# Substitutions in an antibody Fv facing an insect OTU domain

The target was an OTU domain-containing protein from Endopterygota: MKREVLKIQGLLVPHHVVPIKGDGSCLFRALSFLIFNSQKQAPLVRRQIVQLVASDWHSFGILSHDANGDNYRSSADYLEEMSQPYCYGGYCELKAAARIYNYRFEVFRSGELYADAGNHGRAVRRLRFTRDLSCGHFDAYVPA

The starting binder was an antibody Fv: VH: QVQLVQSGAELKKPGSSVKVSCKASGYDFDYDNINWVKQAPGQGLEWIGRIFPGTRNTHYNQDFKDKATLTVDKSTNTAYMELSSLRSEDTAVYYCARFDIAGDADWGQGTLVTVSS VL: DIQMTQSPSTLSASVGDRVTITCKASENVFSYLSWYQQKPGKAPKLLIYGADILKTGVPSRFSGSGSGTDFTLTISSLQPDDFATYYCGQTYSKTVTFGQGTKVEVK

Structure prediction before any mutation:
């Protein structure tokens, strides 16, 4: 199991990388692992996230991004497209996950905090983000 | 409880058209595609296309794009499939189905369309 | 379109037998593979989705396995109610496609 060091509050803290299958569902698979200790619930996690975003479009619409990087025009367009297994999730979906599952999610890139969602004081779950093109990949971290 | 209830059997002459209905209940109609599937006598399952009620966007199997037209009525939570220029090879049972994001599925009871001269 | 090929086309079996049906996709569908049971005059019934997730209410003798392109449906001990035609179907791509079916009939 690959081991990496994360910078957390000025301390170097070792973590194990939990590899996630690379496809359009990698965020949802990583979240499924961090929430349920299994990647199998990724489709359910996607369904719950996408439905929350669509149902609270006022709060989430400005955070949404289609394949071109633009906000979706409507909650209906978002729901139709983001329900497809090949569609990548991003910050909008991470914010929704934090609200649904009551966790704080911290995303690390090259060992440094890159993005976060959820209230401080909640149980923390950590994601590994790698970007080698316009598409990123998510893995999960667990403490070593 | 999700239910898809289809209209009754149809007996049609060649060259005519038919419109099959599928009334959905037990979920938010705007949230999932309604799919249509053909099963000719003694044959397997053949996907015709789908419609997303929230946007009315359609996607068709290439073999059916000149045969089938999919629509919805959101006020009655009902999906429709119209088959045009009916021929004998259009004789089949036609199903509507909901396939959700995870691959979970609910099927209508089927509608037999018979095309006979 | 992603082609789905089932094997065998017909299978003769006795009550109590372990039955295995395979489904091969022409392209990677990851785990977006479902198994359906169909009896004459009836609509297809979902057994398994997500390659290995048992639909609520389906007997535990049914199980699914596989990912990517190669998938298997197993009936651990065939019952009289299990003589039927079985289909696999993929929902990964925009076009849904089904296997040609496997008829399980009494030996």
């Amino acid at each position: 199991m690959k081991r990496e060091v994360l910078k957390i509050q000025g301390l170097l803290v070792p973590h194990h990388v939990v590899p996630i299958k690379g496809d359009g569902s990698c965020l949802f698979r990583a979240l499924s692992f961090l929430i349920f200790n299994s990647q199998k619930q990724a489709p359910l996690v996607r369904r719950q996230i996408v439905q929350l975003v669509a149902s609270d479009w006022h709060s989430f619409g400005i955070l949404s991004h289609d394949a071109n990087g633009d906000n979706y025009r409507s909650s209906a367009d978002y729901l139709e497209e983001m329900s497809q297994p090949y569609c990548y999730g991003g910050y909008c979906e991470l914010k929704a996950a934090a609200r649904i599952y009551n966790y704080r999610f911290e995303v690390f890139r090259s060992g440094e905090l890159y993005a976060d969602a959820g209230n401080h004081g909640r149980a923390v779950r950590r994601l590994r983000f790698t970007r080698d093109l316009s598409c990123g990949h998510f893995d999960a971290y667990v403490p070593a | 409880q999700v239910q898809l209830v289809q209209s009754g059997a149809e007996l049609k002459k060649p060259g005519s058209s038919v419109k099959v209905s599928c009334k959905a209940s037990g979920y938010d109609f705007d949230y999932d595609n309604i799919n249509w599937v053909k099963q000719a006598p003694g044959q397997g399952l053949e996907w015709i296309g789908r419609i997303f009620p929230g946007t009315r966007n359609t996607h068709y199997n290439q073999d059916f794009k000149d045969k089938a037209t999919l629509t919805v009525d959101k006020s009655t939570n009902t999906a429709y499939m119209e088959l045009s220029s009916l021929r004998s090879e259009d004789t089949a049972v036609y199903y509507c189905a909901r396939f959700d994001i995870a691959g979970d599925a609910d099927w209508g009871q089927g509608t037999l369309v018979t095309v006979s001269s | 379109d992603i082609q789905m090929t089932q094997s065998p086309s017909t299978l003769s079996a006795s009550v109590g037998d372990r039955v295995t049906i395979t489904c091969k996709a022409s392209e990677n569908v990851f785990s977006y593979l479902s198994w359906y049971q169909q009896k004459p005059g009836k609509a297809p019934k979902l057994l398994i989705y997500g390659a290995d997730i048992l639909k609520t209410g389906v007997p535990s003798r049914f199980s699914g396995s596989g990912s990517g392109t190669d998938f298997t449906l197993t009936i651990s001990s065939l019952q009289p109610d299990d003589f039927a035609t079985y289909y696999c179907g993929q929902t990964y791509s925009k076009t849904v496609t089904f296997g040609q079916g496997t008829k399980v009939e009494v030996k």

HC and LC mark the binder's heavy and light chains, each numbered sequentially, and residues without either label belong to the target. All structures here were predicted, and every binding outcome was computed from their interfaces rather than measured.

Let's begin with the site. The heavy chain met a helical surface, with HC Tyr31 against Gln51 and Leu79, HC Phe52 against Leu79 and Glu80, and HC Asp100 paired with Arg47. The light chain covered loops around Asp23, Lys40, Pro85 and Tyr86. This design was the first running best.

## 1. HC Y31W and D32Y

With HC Y31W and D32Y, in CDR-H1, predicted affinity was higher. HC Trp31 kept the tyrosine's contacts with Gln51 and Leu79 and also reached Ser55. HC Asp32 had lacked a steady partner, whereas the longer tyrosine hydrogen-bonded to Gln51. Either gain could have helped, and both substitutions were carried forward.

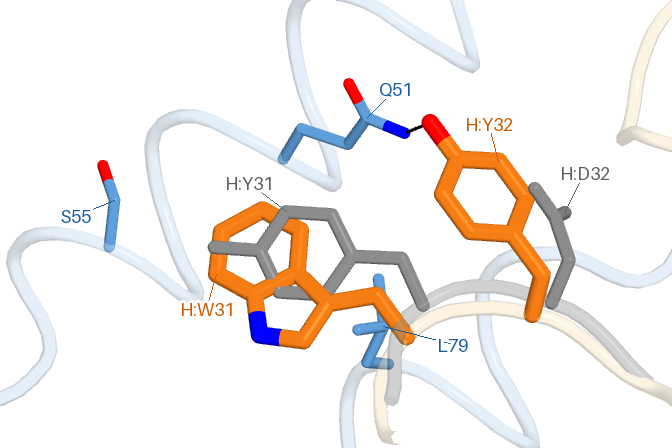
HC Y31W and D32Y are shown with Gln51, Ser55 and Leu79, with old side chains gray, new ones orange and target residues blue. Only one of the repeated predictions is pictured each time, with dashes for its possible hydrogen bonds; the description keeps to bonds found in a majority of the models.

## 2. HC F52V and D100A

HC F52V with D100A made a far poorer predicted binder and was dropped. The model could not place it reliably, so we can only consider what was removed: a CDR-H2 ring lying against Leu79 and Glu80, and a CDR-H3 salt bridge to Arg47. Valine has less reach and alanine no charge, so either loss may have mattered.

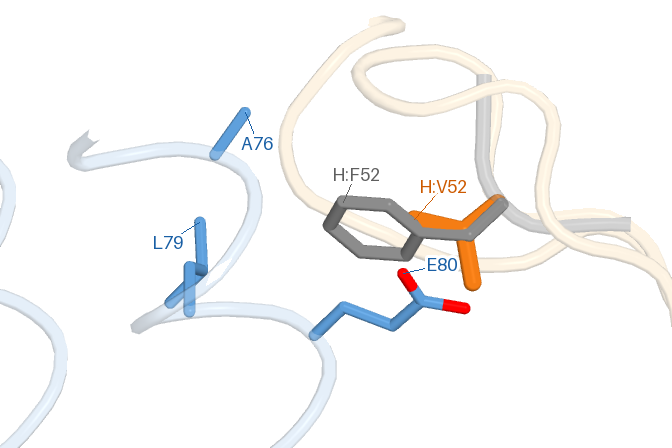
HC F52V is shown near Ala76, Leu79 and Glu80, laid onto the earlier design's pose.

## 3. LC S31E

LC S31E, alone in CDR-L1, scored above the running best and replaced it. The serine had only grazed Lys40 and Pro43. Glutamate formed a salt bridge with Arg29, an attraction that apparently outweighed sitting near the like charge of Asp23.

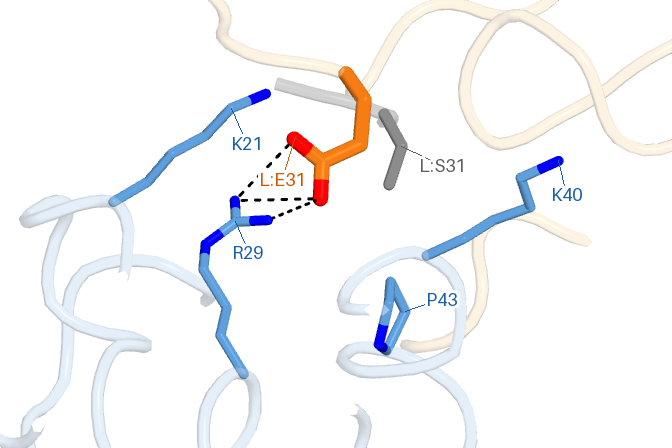
LC S31E is shown with Lys21, Arg29, Lys40 and Pro43.

## 4. HC W31N and F52I, LC I53E and Y92L

Combining HC W31N and F52I with LC I53E and Y92L left the Fv much less likely to bind, by the model, and none was kept. No dependable complex emerged. The rings of HC Trp31 and HC Phe52 had flanked Leu79, and LC Tyr92 had rested on Pro85, while LC Ile53 had hardly met Lys40. Losing so much aromatic surface was a plausible cause.

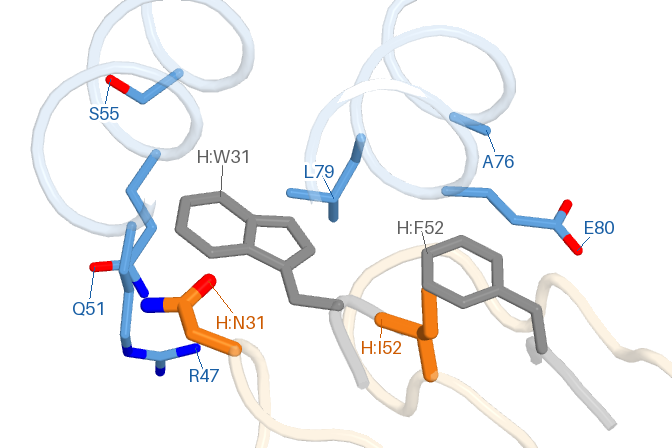
HC W31N and F52I are shown with Arg47, Gln51, Ser55, Ala76, Leu79 and Glu80.

## 5. HC W31Y and N33F, LC I53T and T91Y

HC W31Y and N33F with LC I53T and T91Y gave a better predicted binder, the new running best. The restored HC Tyr31 gave up Ser55 but held Gln51 and Leu79, and made a backbone hydrogen bond with Arg47. HC Phe33 leaned on Glu80, where asparagine had merely brushed Gln84. Nearby, HC Arg50 gained a hydrogen bond to Gln84. Both LC positions stayed marginal, which suggested a heavy-chain effect, though no substitution was isolated.

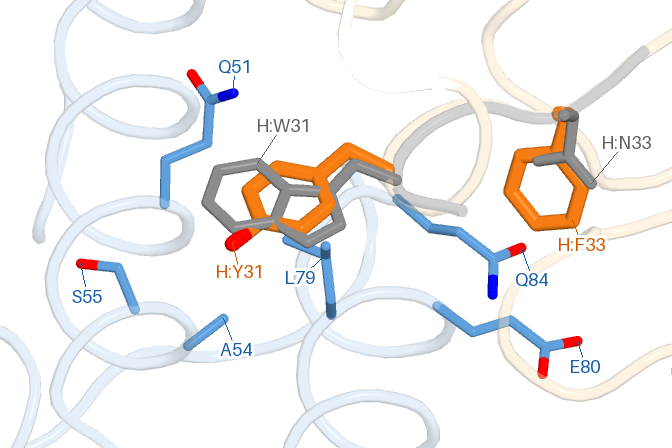
HC W31Y and N33F are shown with Gln51, Ala54, Ser55, Leu79, Glu80 and Gln84.

## 6. HC Y32T and LC K94V

Predicted affinity was lower with HC Y32T and LC K94V, so the running best stood. HC Tyr32 had touched Arg47 and hydrogen-bonded to Gln51, and the short threonine did neither. In CDR-L3, valine settled against Tyr86, which lysine had only skimmed. The lost tyrosine seemed the likelier cause.

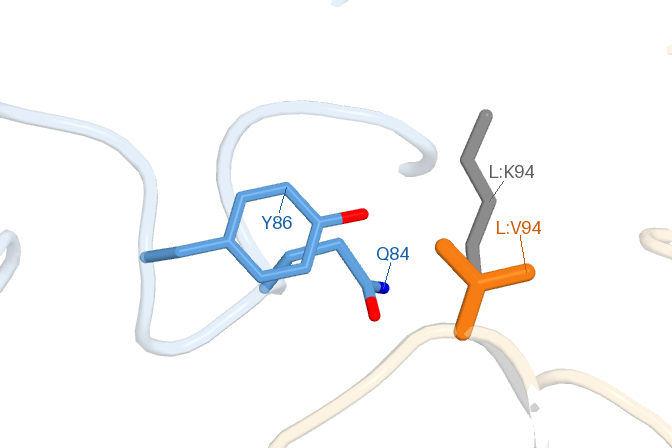
LC K94V is shown with Gln84 and Tyr86.

## 7. HC F52I and N57R

The CDR-H2 pair HC F52I and N57R scored far below the running best and was discarded. Arginine replaced the asparagine's hydrogen bond to Glu80 with salt bridges to Asp77 and Glu80, which sounds attractive. But isoleucine kept only Leu79, and the hydrogen bonds from HC Thr55 to Glu80 and HC Arg50 to Gln84 disappeared. Matching charges apparently could not make up for a disturbed fit.

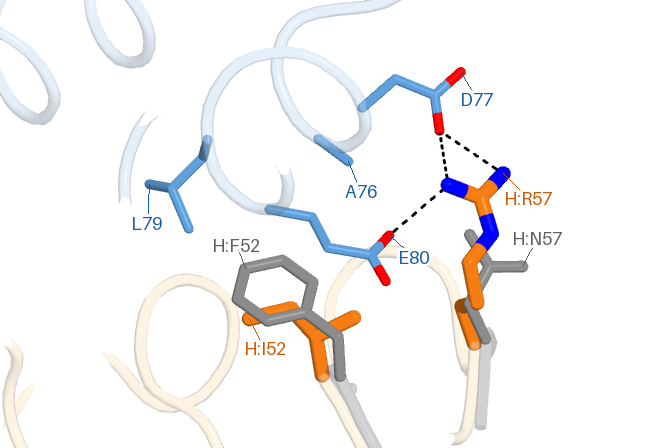
HC N57R and F52I are shown with Ala76, Asp77, Leu79 and Glu80.

## 8. HC I101Y and A105S

With HC I101Y and A105S, in CDR-H3, the Fv was more likely to bind, by the model, and became the running best. Isoleucine had touched Ser83 and Pro85, while the broader tyrosine spanned Pro43, Arg46, Arg47 and Ser83. LC Tyr32 gained a hydrogen bond to Arg29, although HC Asp100 lost its salt bridge. HC position 105 had no steady contact before or after, making the new ring the likelier contributor.

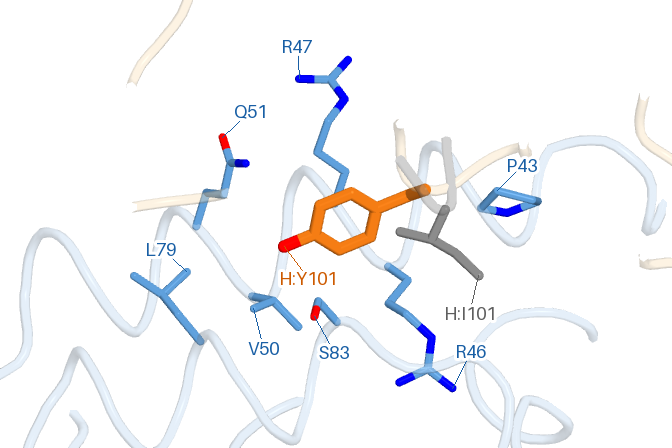
HC I101Y is shown with Pro43, Arg46, Arg47, Val50, Gln51, Leu79 and Ser83.

## 9. HC R50E, LC F30L, Y32F and Y92E

HC R50E together with LC F30L, Y32F and Y92E lowered predicted affinity sharply, and the set was abandoned. Its position on the target was uncertain. Previously, HC Arg50 had bonded to Gln84 and LC Phe30 had covered Asp23. LC Tyr32 had hydrogen-bonded to Asp23, Ser25 and Arg29, and LC Tyr92 to the Asp23 backbone. Removing those hydroxyls and bringing acids toward an acidic loop could both have hurt.

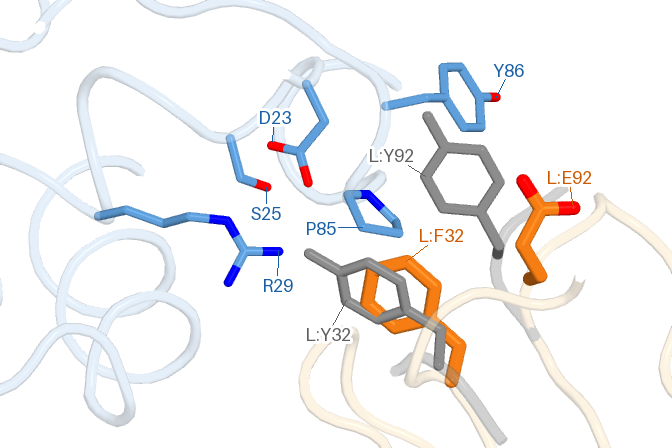
LC Y32F and Y92E are shown with Asp23, Ser25, Arg29, Pro85 and Tyr86.

## 10. HC Y101H

HC Y101H by itself produced a much poorer predicted binder, so tyrosine stayed. Histidine kept Arg47 and hydrogen-bonded to Ser83, but lost Pro43 and Arg46. HC Ala102 also let go of Pro43. The smaller, more polar ring seemingly covered too little of this patch.

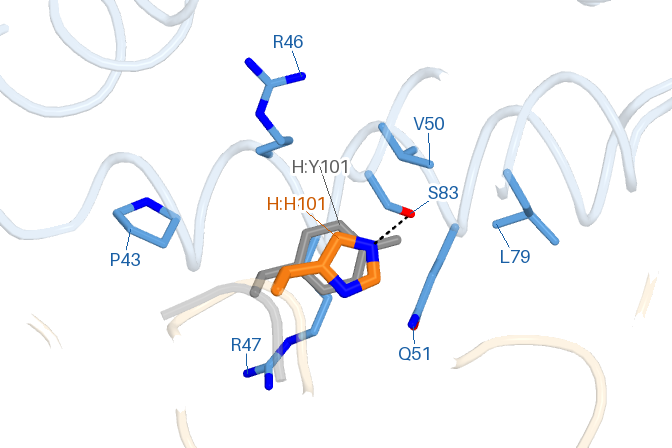
HC Y101H is shown with Pro43, Arg46, Arg47, Val50, Gln51, Leu79 and Ser83.

## 11. HC Y101D and A102K

HC Y101D with A102K scored below the running best and was not retained. Aspartate formed a salt bridge with Arg47 but surrendered Pro43, Arg46 and Ser83, and lysine met Pro43 more loosely than alanine had. The charge pairing may have partly offset the lost ring, since the fall was smaller than with histidine.

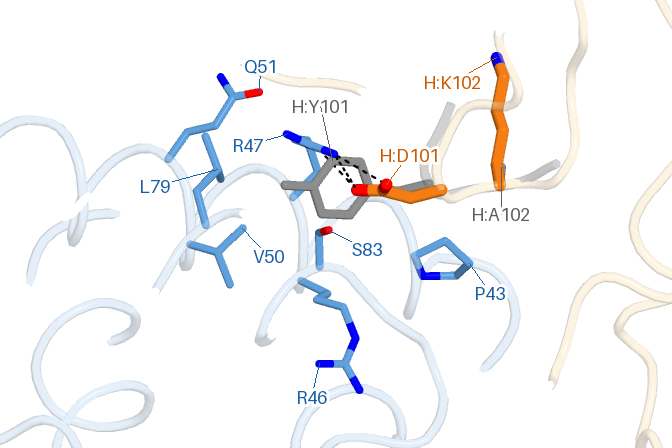
HC Y101D and A102K are shown with Pro43, Arg46, Arg47, Val50, Gln51, Leu79 and Ser83.

## 12. LC D52Q and Y91A

After LC D52Q and Y91A, the Fv was far less likely to bind, by the model, and both were set aside. Neutral glutamine lost the CDR-L2 salt bridge to Lys40. LC position 91 remained at the fringe of Pro85, yet LC Tyr32 lost its bond to Arg29 and LC Tyr92 its bond to the Asp23 backbone. Lost charge or lost internal support could have been responsible.

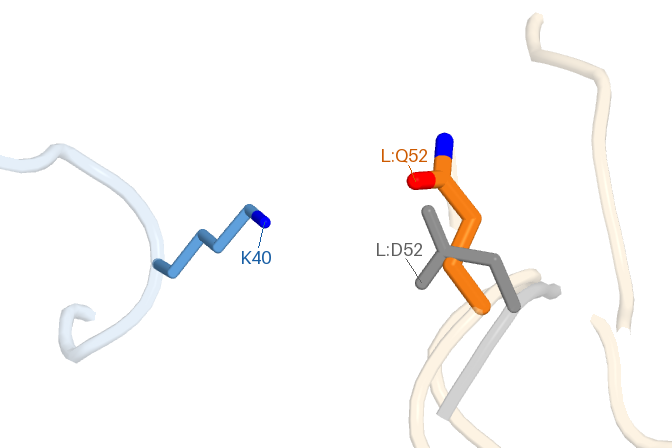
LC D52Q is shown with Lys40.

## 13. HC D100T

Predicted affinity was much lower with HC D100T alone, and aspartate was kept. Neither side chain had a steady target contact, so direct contacts did not explain this. However, HC Tyr101 slipped off Pro43 and Arg46, suggesting that the aspartate helped shape CDR-H3.

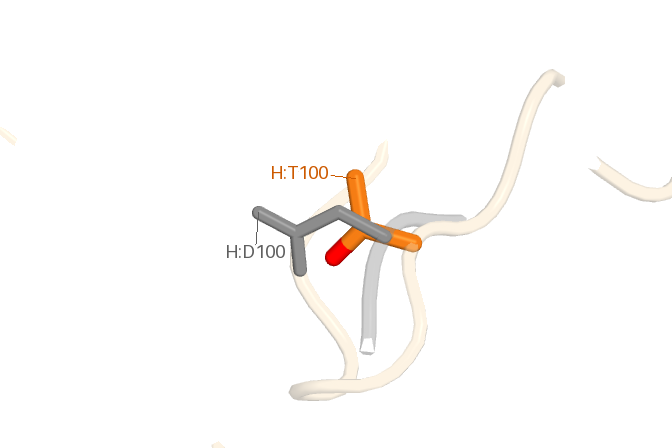
HC D100T is shown with no target residue close enough to be drawn.

## 14. HC F33Y and Y101R, LC F30W and Y91D

HC F33Y and Y101R with LC F30W and Y91D scored about level with the running best, which stayed in place. HC Tyr33 added a hydrogen bond to Glu80. HC Arg101 left the Pro43 patch to bond with Gln84 and the Ser83 backbone, and HC Asp100 regained Arg47. LC Trp30 still covered Asp23, while LC Asp91 made no steady contact. With hydrogen bonds to Asp23 lost elsewhere, gains and losses may have cancelled.

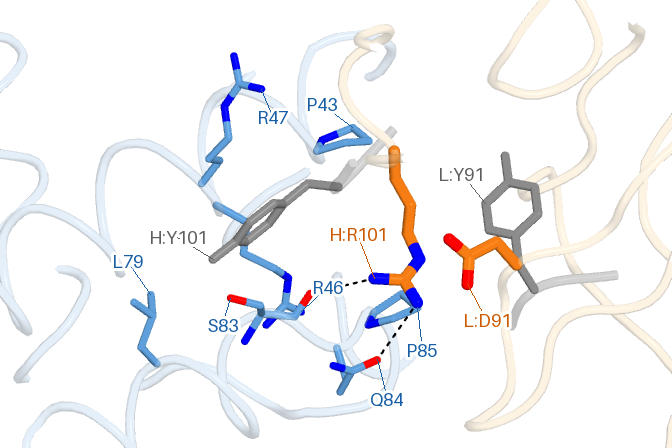
HC Y101R and LC Y91D are shown with Pro43, Arg46, Arg47, Leu79, Ser83, Gln84 and Pro85.

## 15. HC Y32H, F33S and T55P, LC Y32F

HC Y32H, F33S and T55P with LC Y32F yielded a far poorer predicted binder and were not adopted. The model settled on no trustworthy arrangement. The original HC residues had engaged Gln51, Glu80 and Gln84. Proline could not supply the threonine's hydrogen bond to Glu80, nor phenylalanine the polar bonds of LC Tyr32, but the blame could not be divided.

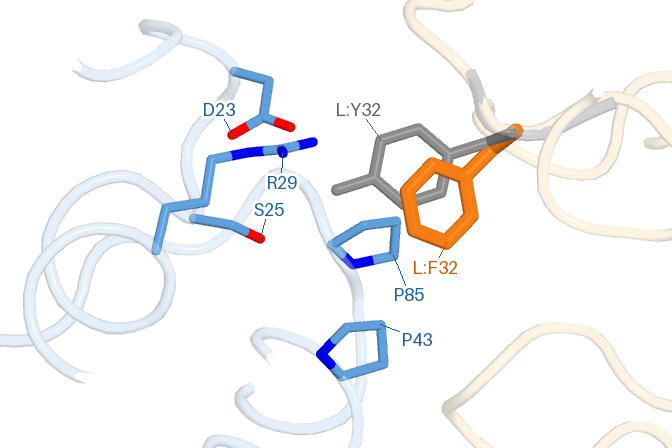
LC Y32F is shown with Asp23, Ser25, Arg29, Pro43 and Pro85, laid onto the earlier design's pose.

## What this target wants

The overall best was variant 8: VH: QVQLVQSGAELKKPGSSVKVSCKASGYDFDYYFINWVKQAPGQGLEWIGRIFPGTRNTHYNQDFKDKATLTVDKSTNTAYMELSSLRSEDTAVYYCARFDYAGDSDWGQGTLVTVSS VL: DIQMTQSPSTLSASVGDRVTITCKASENVFEYLSWYQQKPGKAPKLLIYGADTLKTGVPSRFSGSGSGTDFTLTISSLQPDDFATYYCGQYYSKTVTFGQGTKVEVK

It carried HC D32Y, N33F, I101Y and A105S, plus LC S31E, I53T and T91Y. It was a far better predicted binder than the start, with a confidently modelled interface.

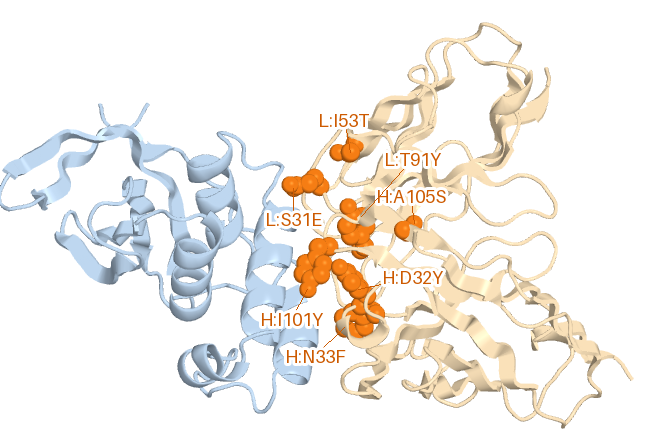
The final complex is shown with the target pale blue, the binder pale orange and side chains that differ from the start as orange spheres.

So what did the predictions favor? On the helices, they favored aromatic side chains: HC Tyr31 and HC Tyr32 at Gln51, HC Phe33 and HC Phe52 around Glu80, and HC Tyr101 across Pro43, Arg46 and Arg47. Hydrogen-bond donors completed that side, with HC Thr55 and HC Asn57 at Glu80 and HC Arg50 at Gln84.

On the light chain, they favored acids facing basic residues, with LC Glu31 at Lys21 and Arg29 and LC Asp52 at Lys40. LC Tyr32 and LC Tyr92 offered rings to Pro85 and hydrogen bonds to the Asp23 loop.

The predictions argued against histidine at HC 101 and threonine at HC 100, each tested alone. Variants that removed HC Phe52 or either chain's Tyr32 also fared poorly, though always alongside other substitutions. New salt bridges were favored where they added to the existing fit, and did not rescue variants that gave up a well-placed ring.